Mutating a nanobody against anaphase-promoting complex subunit 10

The target was anaphase-promoting complex subunit 10 from Schizosaccharomyces pombe: MAQIRQEALKKQKSETQKSTEGFVDIGNLAQWTCSSEKSGFPIRLVRDDNIDTYWQSDGSQPHTIHIKFVKRVSIKYVSMYLQYTLDESYTPSTLRISAGTGFQDLEIVTTVQVEEPTGWVHVPVGDFGRNGLLDVHLIQIKILANHQSGKDSHVRLIKIYAPEIEQPAIAVDEIPYTSLQFISRNQLR

The starting binder was a nanobody (VHH) of 119 residues: QVQLQESGGGLVQAGGSLRLSCAASGYPVSRIPMGWYRQAPGKEREFVAAIERDGSTLYADSVKGRFTISRDNAKNTVYLQMNSLKPEDTAVYYCAAEYYSSDGGYDYWGQGTQVTVSS

Predicted structure:
């Protein structure tokens, strides 16, 4: 019986990993800043791999998070762990993701309305780029509104997914110099 | 540089209507998201409504069904039609444009217009 529960948990983990299979979180390669933070709830808490901690804003809407890479990266997902059942009115409901090379050339990628999230919200920003990937130096996450007309926001984790550099299954014999493998290696390093 | 000027605020009875205008200069309103925010005394500024480049609209839960954002590209102006006003709608209303300067500014804001809803 313990074996059966262990297998069920492993299957659930495998299914979650399957949604981001072939991608790796590169968020540690970026500098993270925000428009405001409550004392004790700084932005670095979105990177601690702990769903029980959160960044909390302490300012006016819209709230912003900026994710700046030293070099250009190609990304597939911007993913946020949001928990409506715990955070209620602190839960973001309307998010805008923008990307560019710097603040002066940020362009809107997508605006997402999130309905009572209970876990990972994966925003497929790569769908708005070339070859299923978005090339960026700077990502802005702008929280326009919360559920229940809440004002300050909680975000528990954020991950930035890029292709795994060690993904060998891609055959590029027919594509002489545009290579996902090259882009992946450059982005991860 | 985008410059924004709000107008149309004032005193109105509960249940009444008011239309706010935001005249923009320096950039076409059709090319950037435009929005309305409000700040009541002693509270933080909060989202009210936005209109996207493609004309689609977003509303805060507290105003859905009562407020309508629109734009007139020929006049370079964004509007907020506010119907069925409540005392809770009393605030300074700010127009915002999502446009970035070369120095890294994120948004442009107007100076605000006062809306007061009396019972």
């Amino acid at each position: 019986m313990a074996q059966i529960r262990q297998e069920a948990l492993k299957k659930q983990k495998s299914e979650t990993q399957k949604s981001t299979e072939g991608f790796v979180d590169i968020g540690n390669l970026a500098q993270w800043t925000c428009s405001s933070e409550k004392s004790g709830f700084p932005i670095r808490l979105v990177r601690d791999d702990n769903i029980d901690t959160y960044w909390q804003s302490d300012g006016s809407q819209p709230h912003t998070i900026h994710i700046k890479f030293v070099k250009r990266v190609s990304i597939k997902y911007v993913s946020m762990y949001l928990q409506y059942t715990l955070d209620e009115s602190y839960t973001p409901s309307t998010l805008r993701i923008s990307a560019g090379t710097g603040f002066q050339d940020l362009e809107i990628v997508t605006t997402v309305q999130v309905e009572e999230p209970t876990g990972w919200v994966h925003v497929p920003v790569g769908d708005f780029g070339r070859n299923g990937l978005l090339d960026v130096h700077l990502i802005q996450i702008k929280i326009l509104a919360n559920h229940q007309s809440g004002k300050d926001s909680h975000v528990r984790l954020i991950k930035i997914y890029a292709p795994e550099i060690e993904q060998p299954a891609i055959a590029v014999d027919e594509i002489p110099y545009t290579s996902l493998q090259f882009i992946s290696r450059n982005q991860l390093r | 540089q985008v410059q924004l000027q709000e107008s149309g605020g004032g005193l109105v009875q509960a249940g009444g209507s008011l239309r706010l205008s935001c005249a923009a200069s320096g950039y076409p309103v059709s090319r950037i998201p435009m929005g309305w925010y409000r700040q009541a005394p002693g509270k933080e500024r909060e989202f009210v409504a936005a209109i996207e480049r493609d004309g689609s609209t977003l509303y805060a839960d507290s105003v859905k069904g009562r407020f309508t954002i629109s734009r007139d590209n020929a006049k370079n102006t964004v509007y907020l039609q506010m119907n069925s006003l409540k005392p809770e709608d009393t605030a300074v209303y700010y127009c915002a444009a999502e446009y970035y300067s070369s120095d890294g500014g994120y948004d442009y804001w107007g100076q605000g217009t006062q809306v007061t809803v009396s019972s």

Residues are numbered sequentially along each chain, not by an antibody scheme. All structures and binding outcomes here were computed, and none was measured.

The site was a set of target strands and their adjoining loops. The nanobody's framework lay against the target loop from G59 to P62, using Y37, E44, R45, F47 and W109. Its F47 also rested on target L144 and A145, and its E46 on target K151. Two basic target residues met binder acids: R96 formed salt bridges with E52 of CDR2 and E98 of CDR3, and K142 with E98 and D107. Around them, binder P33 sat against target R96 and I108, binder L58 against T94 and Q113, and binder Y100 against L106. Each variant was made from the running best, initially this starting design.

E52L, in CDR2, yielded a binder predicted to grip the target far less firmly than the starting design. The glutamate had paired with target R96, and with leucine there the nanobody could not be placed on the target with confidence. Leucine has a similar bulk but offers an arginine neither charge nor hydrogen bonds, so the missing salt bridge was the likely cause.

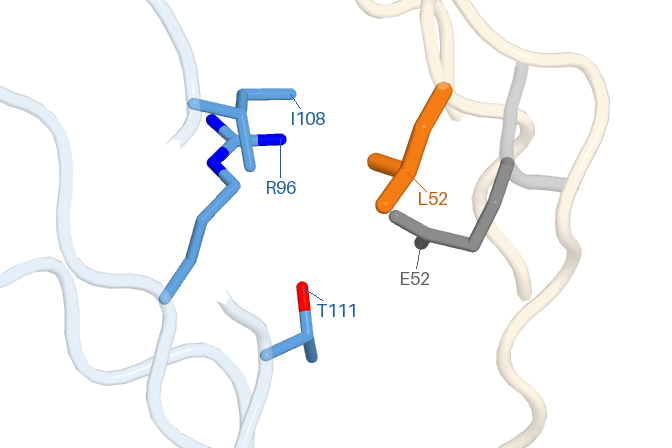
Binder mutation E52L, with the old side chain in gray, the new one in orange, and target R96, I108 and T111 in blue. Here and below, any dashes link polar atoms that lie close in one sampled model; the text follows the consensus of the predictions, so the two can differ.

With P33V in CDR1, the binder was expected to bind better, and this variant became the running best. Proline had leaned on target R96 and I108, whereas valine kept only I108. Over in CDR3, binder Y100 gained a contact with target E107. Valine remains small and nonpolar but lacks proline's backbone ring, which may have let the neighbouring loops settle more comfortably.

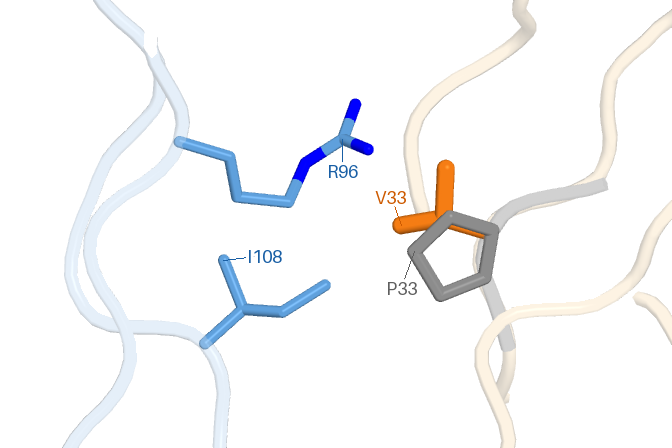
Binder mutation P33V beside target R96 and I108.

For S102T, in CDR3, the computed effect was inconsequential, and the mutation was not kept. Serine had grazed target Q104, and threonine grazed F103 instead. Elsewhere, binder R53 gained a salt bridge to target E107, and binder Y99 reached target S98 and L106. Against that, binder E46, F47 and Y100 lost their respective contacts with target K151, A145 and E107. The gains and losses may have roughly cancelled.

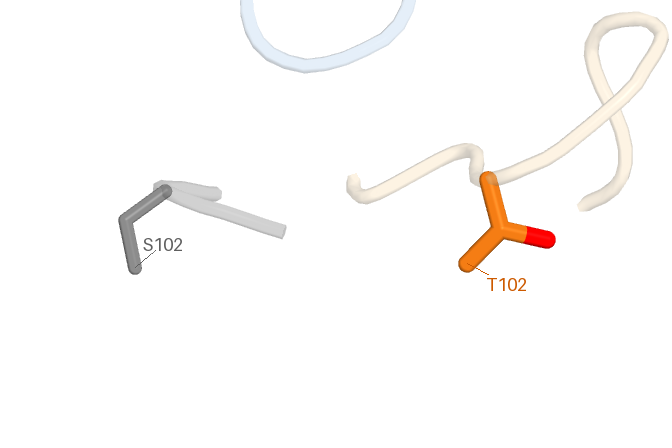
Binder mutation S102T, with the old binder laid onto the new pose and no target residue near enough to draw.

S102G gave a binder modelled as holding the target more firmly, and it joined P33V in the running best. The light touch on target Q104 gave way to no consistent contact, while binder R53 formed a salt bridge with target E107. Threonine had produced that bridge too, but this time it came without losses elsewhere. Glycine, having no side chain, may have let CDR3 bend in a way that suited the rest of the interface.

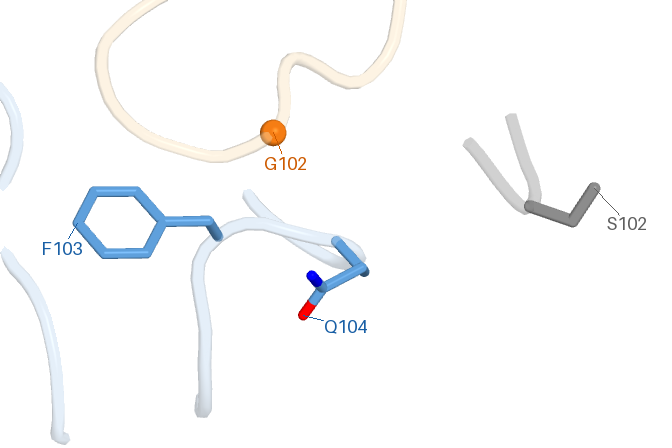
Binder mutation S102G near target F103 and Q104, with the old binder laid onto the new pose.

With R31S in CDR1, predicted binding was about the same, so the running best stood. The arginine had only brushed target L188, and serine found no steady partner. The pose shifted, bringing binder R45 against target L188 and binder L58 against T94, and giving binder S62 a hydrogen bond to target S149. The long, charged side chain had apparently contributed little.

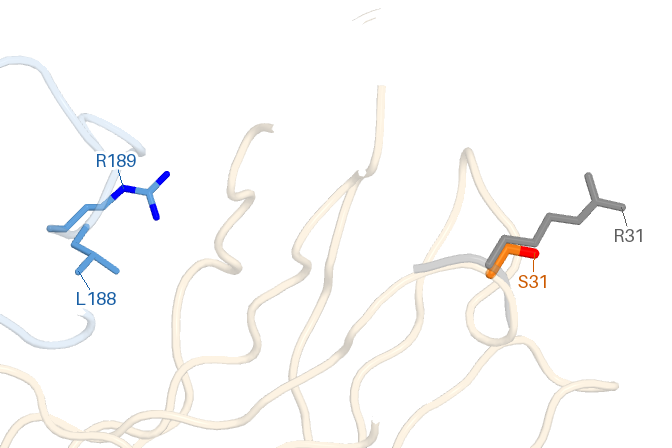
Binder mutation R31S with target L188 and R189.

The computed verdict on S101G, in CDR3, was beneficial, and it was carried forward with P33V+S102G. Serine had skimmed target F103 and L106, and glycine lay just as lightly against Q104 and E107. These contacts did not explain the gain. One possibility is that a second consecutive glycine allowed backbone angles that are costly for serine.

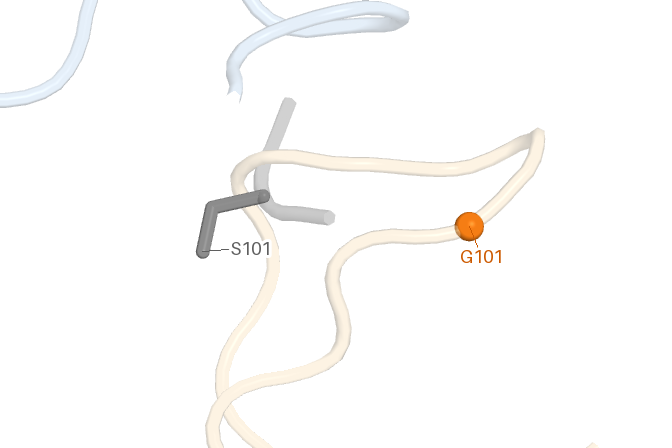
Binder mutation S101G, with the old binder superposed on the new pose and no target residue within drawing range.

I32L, in CDR1, produced a binder with a firmer predicted grip, and the running best became I32L+P33V+S101G+S102G. Neither isoleucine nor leucine made steady contact with the target, and the only change elsewhere was the loss of a hydrogen bond from binder E52 to target T111. Again the contacts offered no explanation. The two side chains differ only in where they branch, so the effect may have arisen from packing within the nanobody.

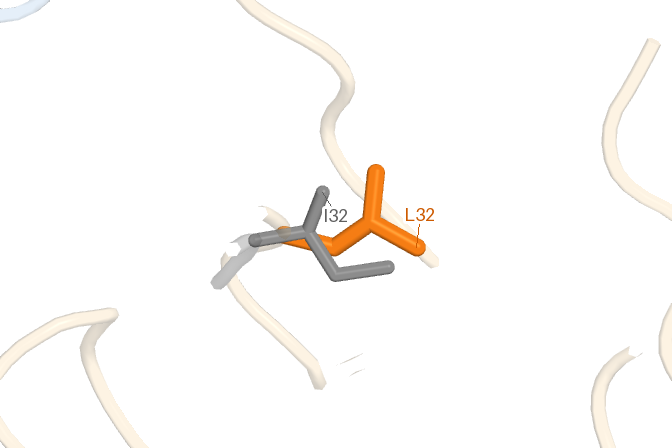
Binder mutation I32L, with no target residue close enough to show.

With G101A in place, the binder was expected to bind far worse, and glycine was retained. In the running best, G101 by now made a main-chain hydrogen bond to the backbone of target L106. Alanine lost it and only grazed target Q104, L106 and E107. Binder Y37, E44 and S62 also lost contacts with target Q61, G59 and S149, and new contacts with target M1, Q3 and T111 did not compensate. Since serine had also been poorer than glycine here, even a small side chain probably hindered the loop's approach to the target.

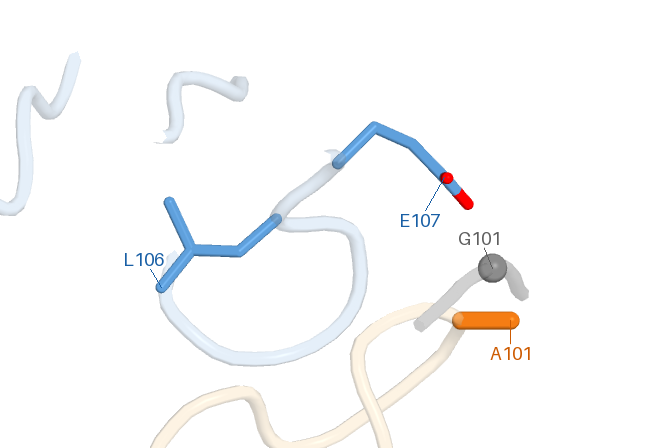
Binder mutation G101A beside target L106 and E107.

V33P, restoring the original CDR1 proline, was computed to be strongly detrimental and was dropped. Both residues made only glancing contact with target R96 and I108, so the differences lay elsewhere. Binder Y100 gained a hydrogen bond to target K142 but left E107, and binder R53 lost its salt bridge to that same glutamate. This mirrored the earlier P33V result and suggested that valine helped indirectly, by letting the other loops engage target E107.

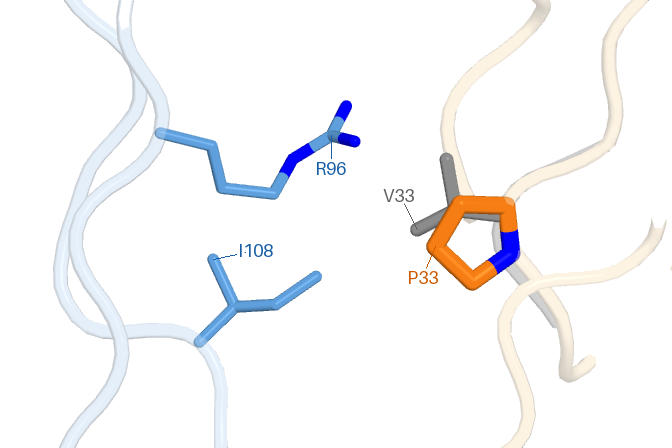
Binder mutation V33P with target R96 and I108.

L58V, in CDR2, yielded a binder predicted to hold on far less firmly than the running best, so leucine stayed. Valine still lay against target T94 and Q113, as leucine had. Binder V33 even gained contact with target R96 and I108, and binder E52 regained its hydrogen bond to T111. The list of partners therefore did not account for the drop. The shorter, beta-branched valine may have covered this patch of strand less snugly.

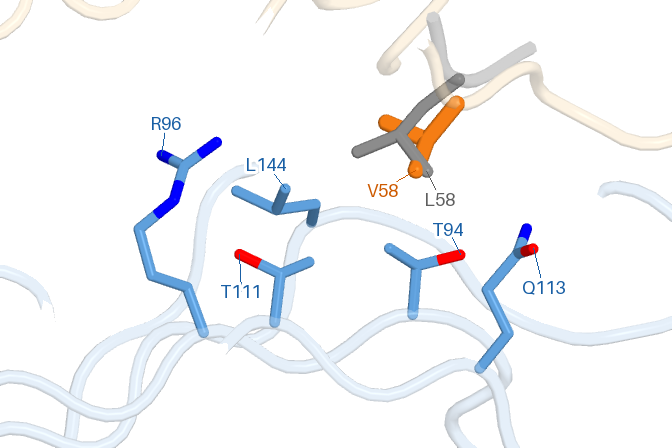
Binder mutation L58V among target T94, R96, T111, Q113 and L144.

With G105P in CDR3, the binder was modelled as binding about equally well, and the running best was unchanged. Glycine had just reached target F103 and L106, whereas the proline ring sat against both and against Q104. Binder L58 also picked up target T111. The loop evidently could accommodate proline, but the added contact brought no net benefit, perhaps because the stiffer backbone offset it.

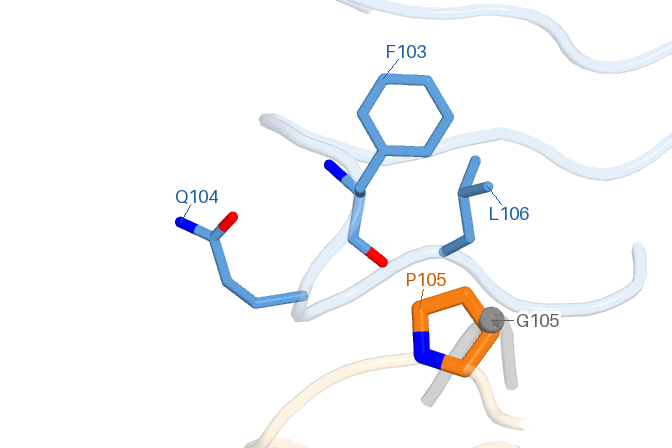
Binder mutation G105P with target F103, Q104 and L106.

E52L, tried again on the current running best, was once more judged strongly detrimental in the prediction and was discarded. As before, replacing the acid that paired with target R96 left no reliable binding pose. The mutations accumulated in CDR1 and CDR3 had apparently not made that salt bridge dispensable.

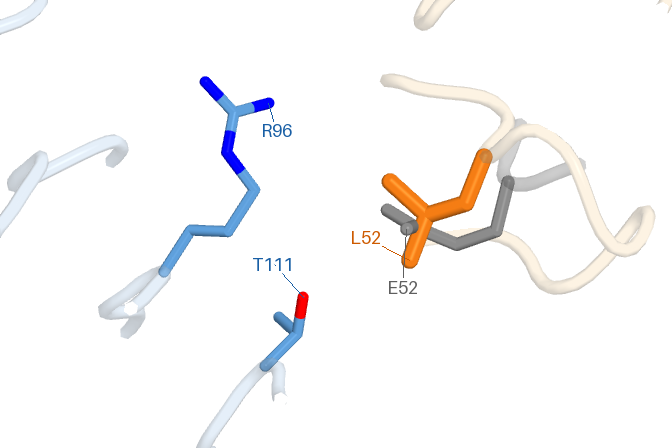
Binder mutation E52L beside target R96 and T111.

G105I gave a binder with a far weaker predicted grip, and it was not kept. Where glycine had lightly touched target F103 and L106, isoleucine left the complex without a trustworthy pose. Those nonpolar neighbours might seem to invite a large hydrophobic residue, and the tolerance of proline argued against a strict need for glycine. More likely, the branched isoleucine did not fit a space or a turn that accepted the compact ring.

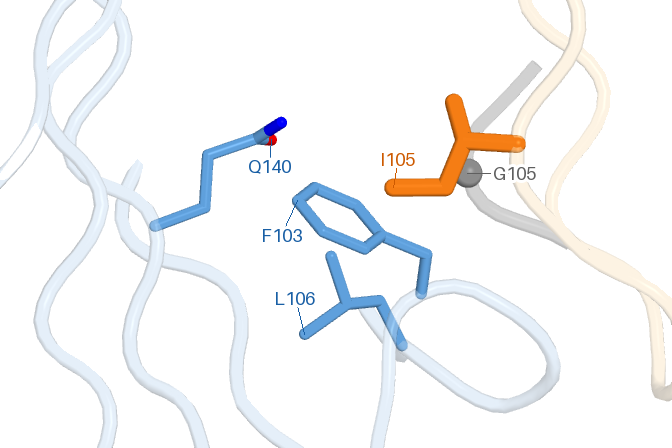
Binder mutation G105I with target F103, L106 and Q140.

With G102S, which put the original serine back in CDR3, the binder was expected to bind worse, so glycine remained. Both residues only brushed target Q104, and no contact changed to explain the loss. The result agreed with the earlier S102G gain and was consistent with a backbone preference for glycine.

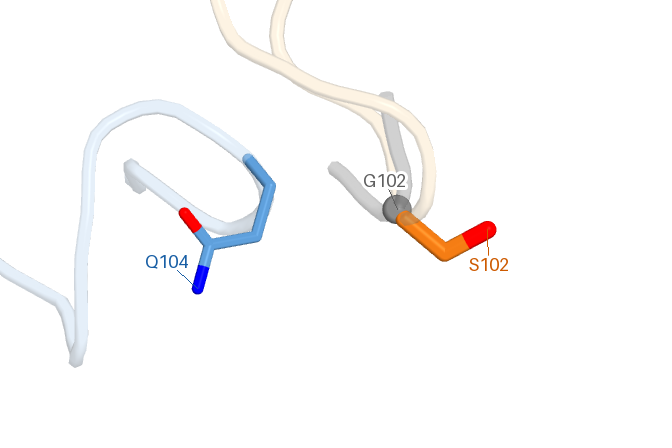
Binder mutation G102S next to target Q104.

The best design overall was I32L+P33V+S101G+S102G: QVQLQESGGGLVQAGGSLRLSCAASGYPVSRLVMGWYRQAPGKEREFVAAIERDGSTLYADSVKGRFTISRDNAKNTVYLQMNSLKPEDTAVYYCAAEYYGGDGGYDYWGQGTQVTVSS

It was predicted to bind far better than the starting design, although confidence in its modelled interface was only moderate. It kept the framework contacts and the salt bridges to target R96 and K142. In addition, binder R53 paired with target E107 and binder E46 with K151, while binder Y100 lay against E107 and I108. In CDR3, G101 and G104 made backbone-to-backbone hydrogen bonds with target L106 and Q104, respectively.

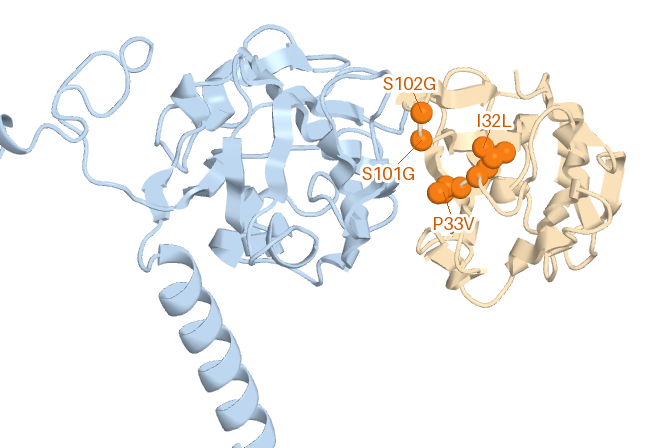
The whole final complex, with the target in pale blue, the binder in pale orange and the side chains that differ from the start as orange spheres.

For this target, the predictions favor a binder that meets R96 and K142 with acidic side chains, here at positions 52, 98 and 107, and meets target E107 with an arginine at 53 and a tyrosine at 100. Of these, only position 52 was tested by mutation. The rest are inferred from the modelled contacts, as is the role of framework Y37, E44, R45, F47 and W109 in holding the target loop from G59 to P62.

The predictions also favor leucine at binder position 58 over target T94 and Q113, leucine and valine at 32 and 33, and glycines at 101 and 102, where CDR3 appears to bind through its backbone. They argue against replacing the acid at 52 with leucine, shortening 58 to valine, or placing proline at 33, a side chain at 101 or 102, or a bulky branched residue at 105. The favored mutations made little side-chain contact with the target themselves, which suggests that this site rewards loops shaped to bring existing charges and backbone groups into place.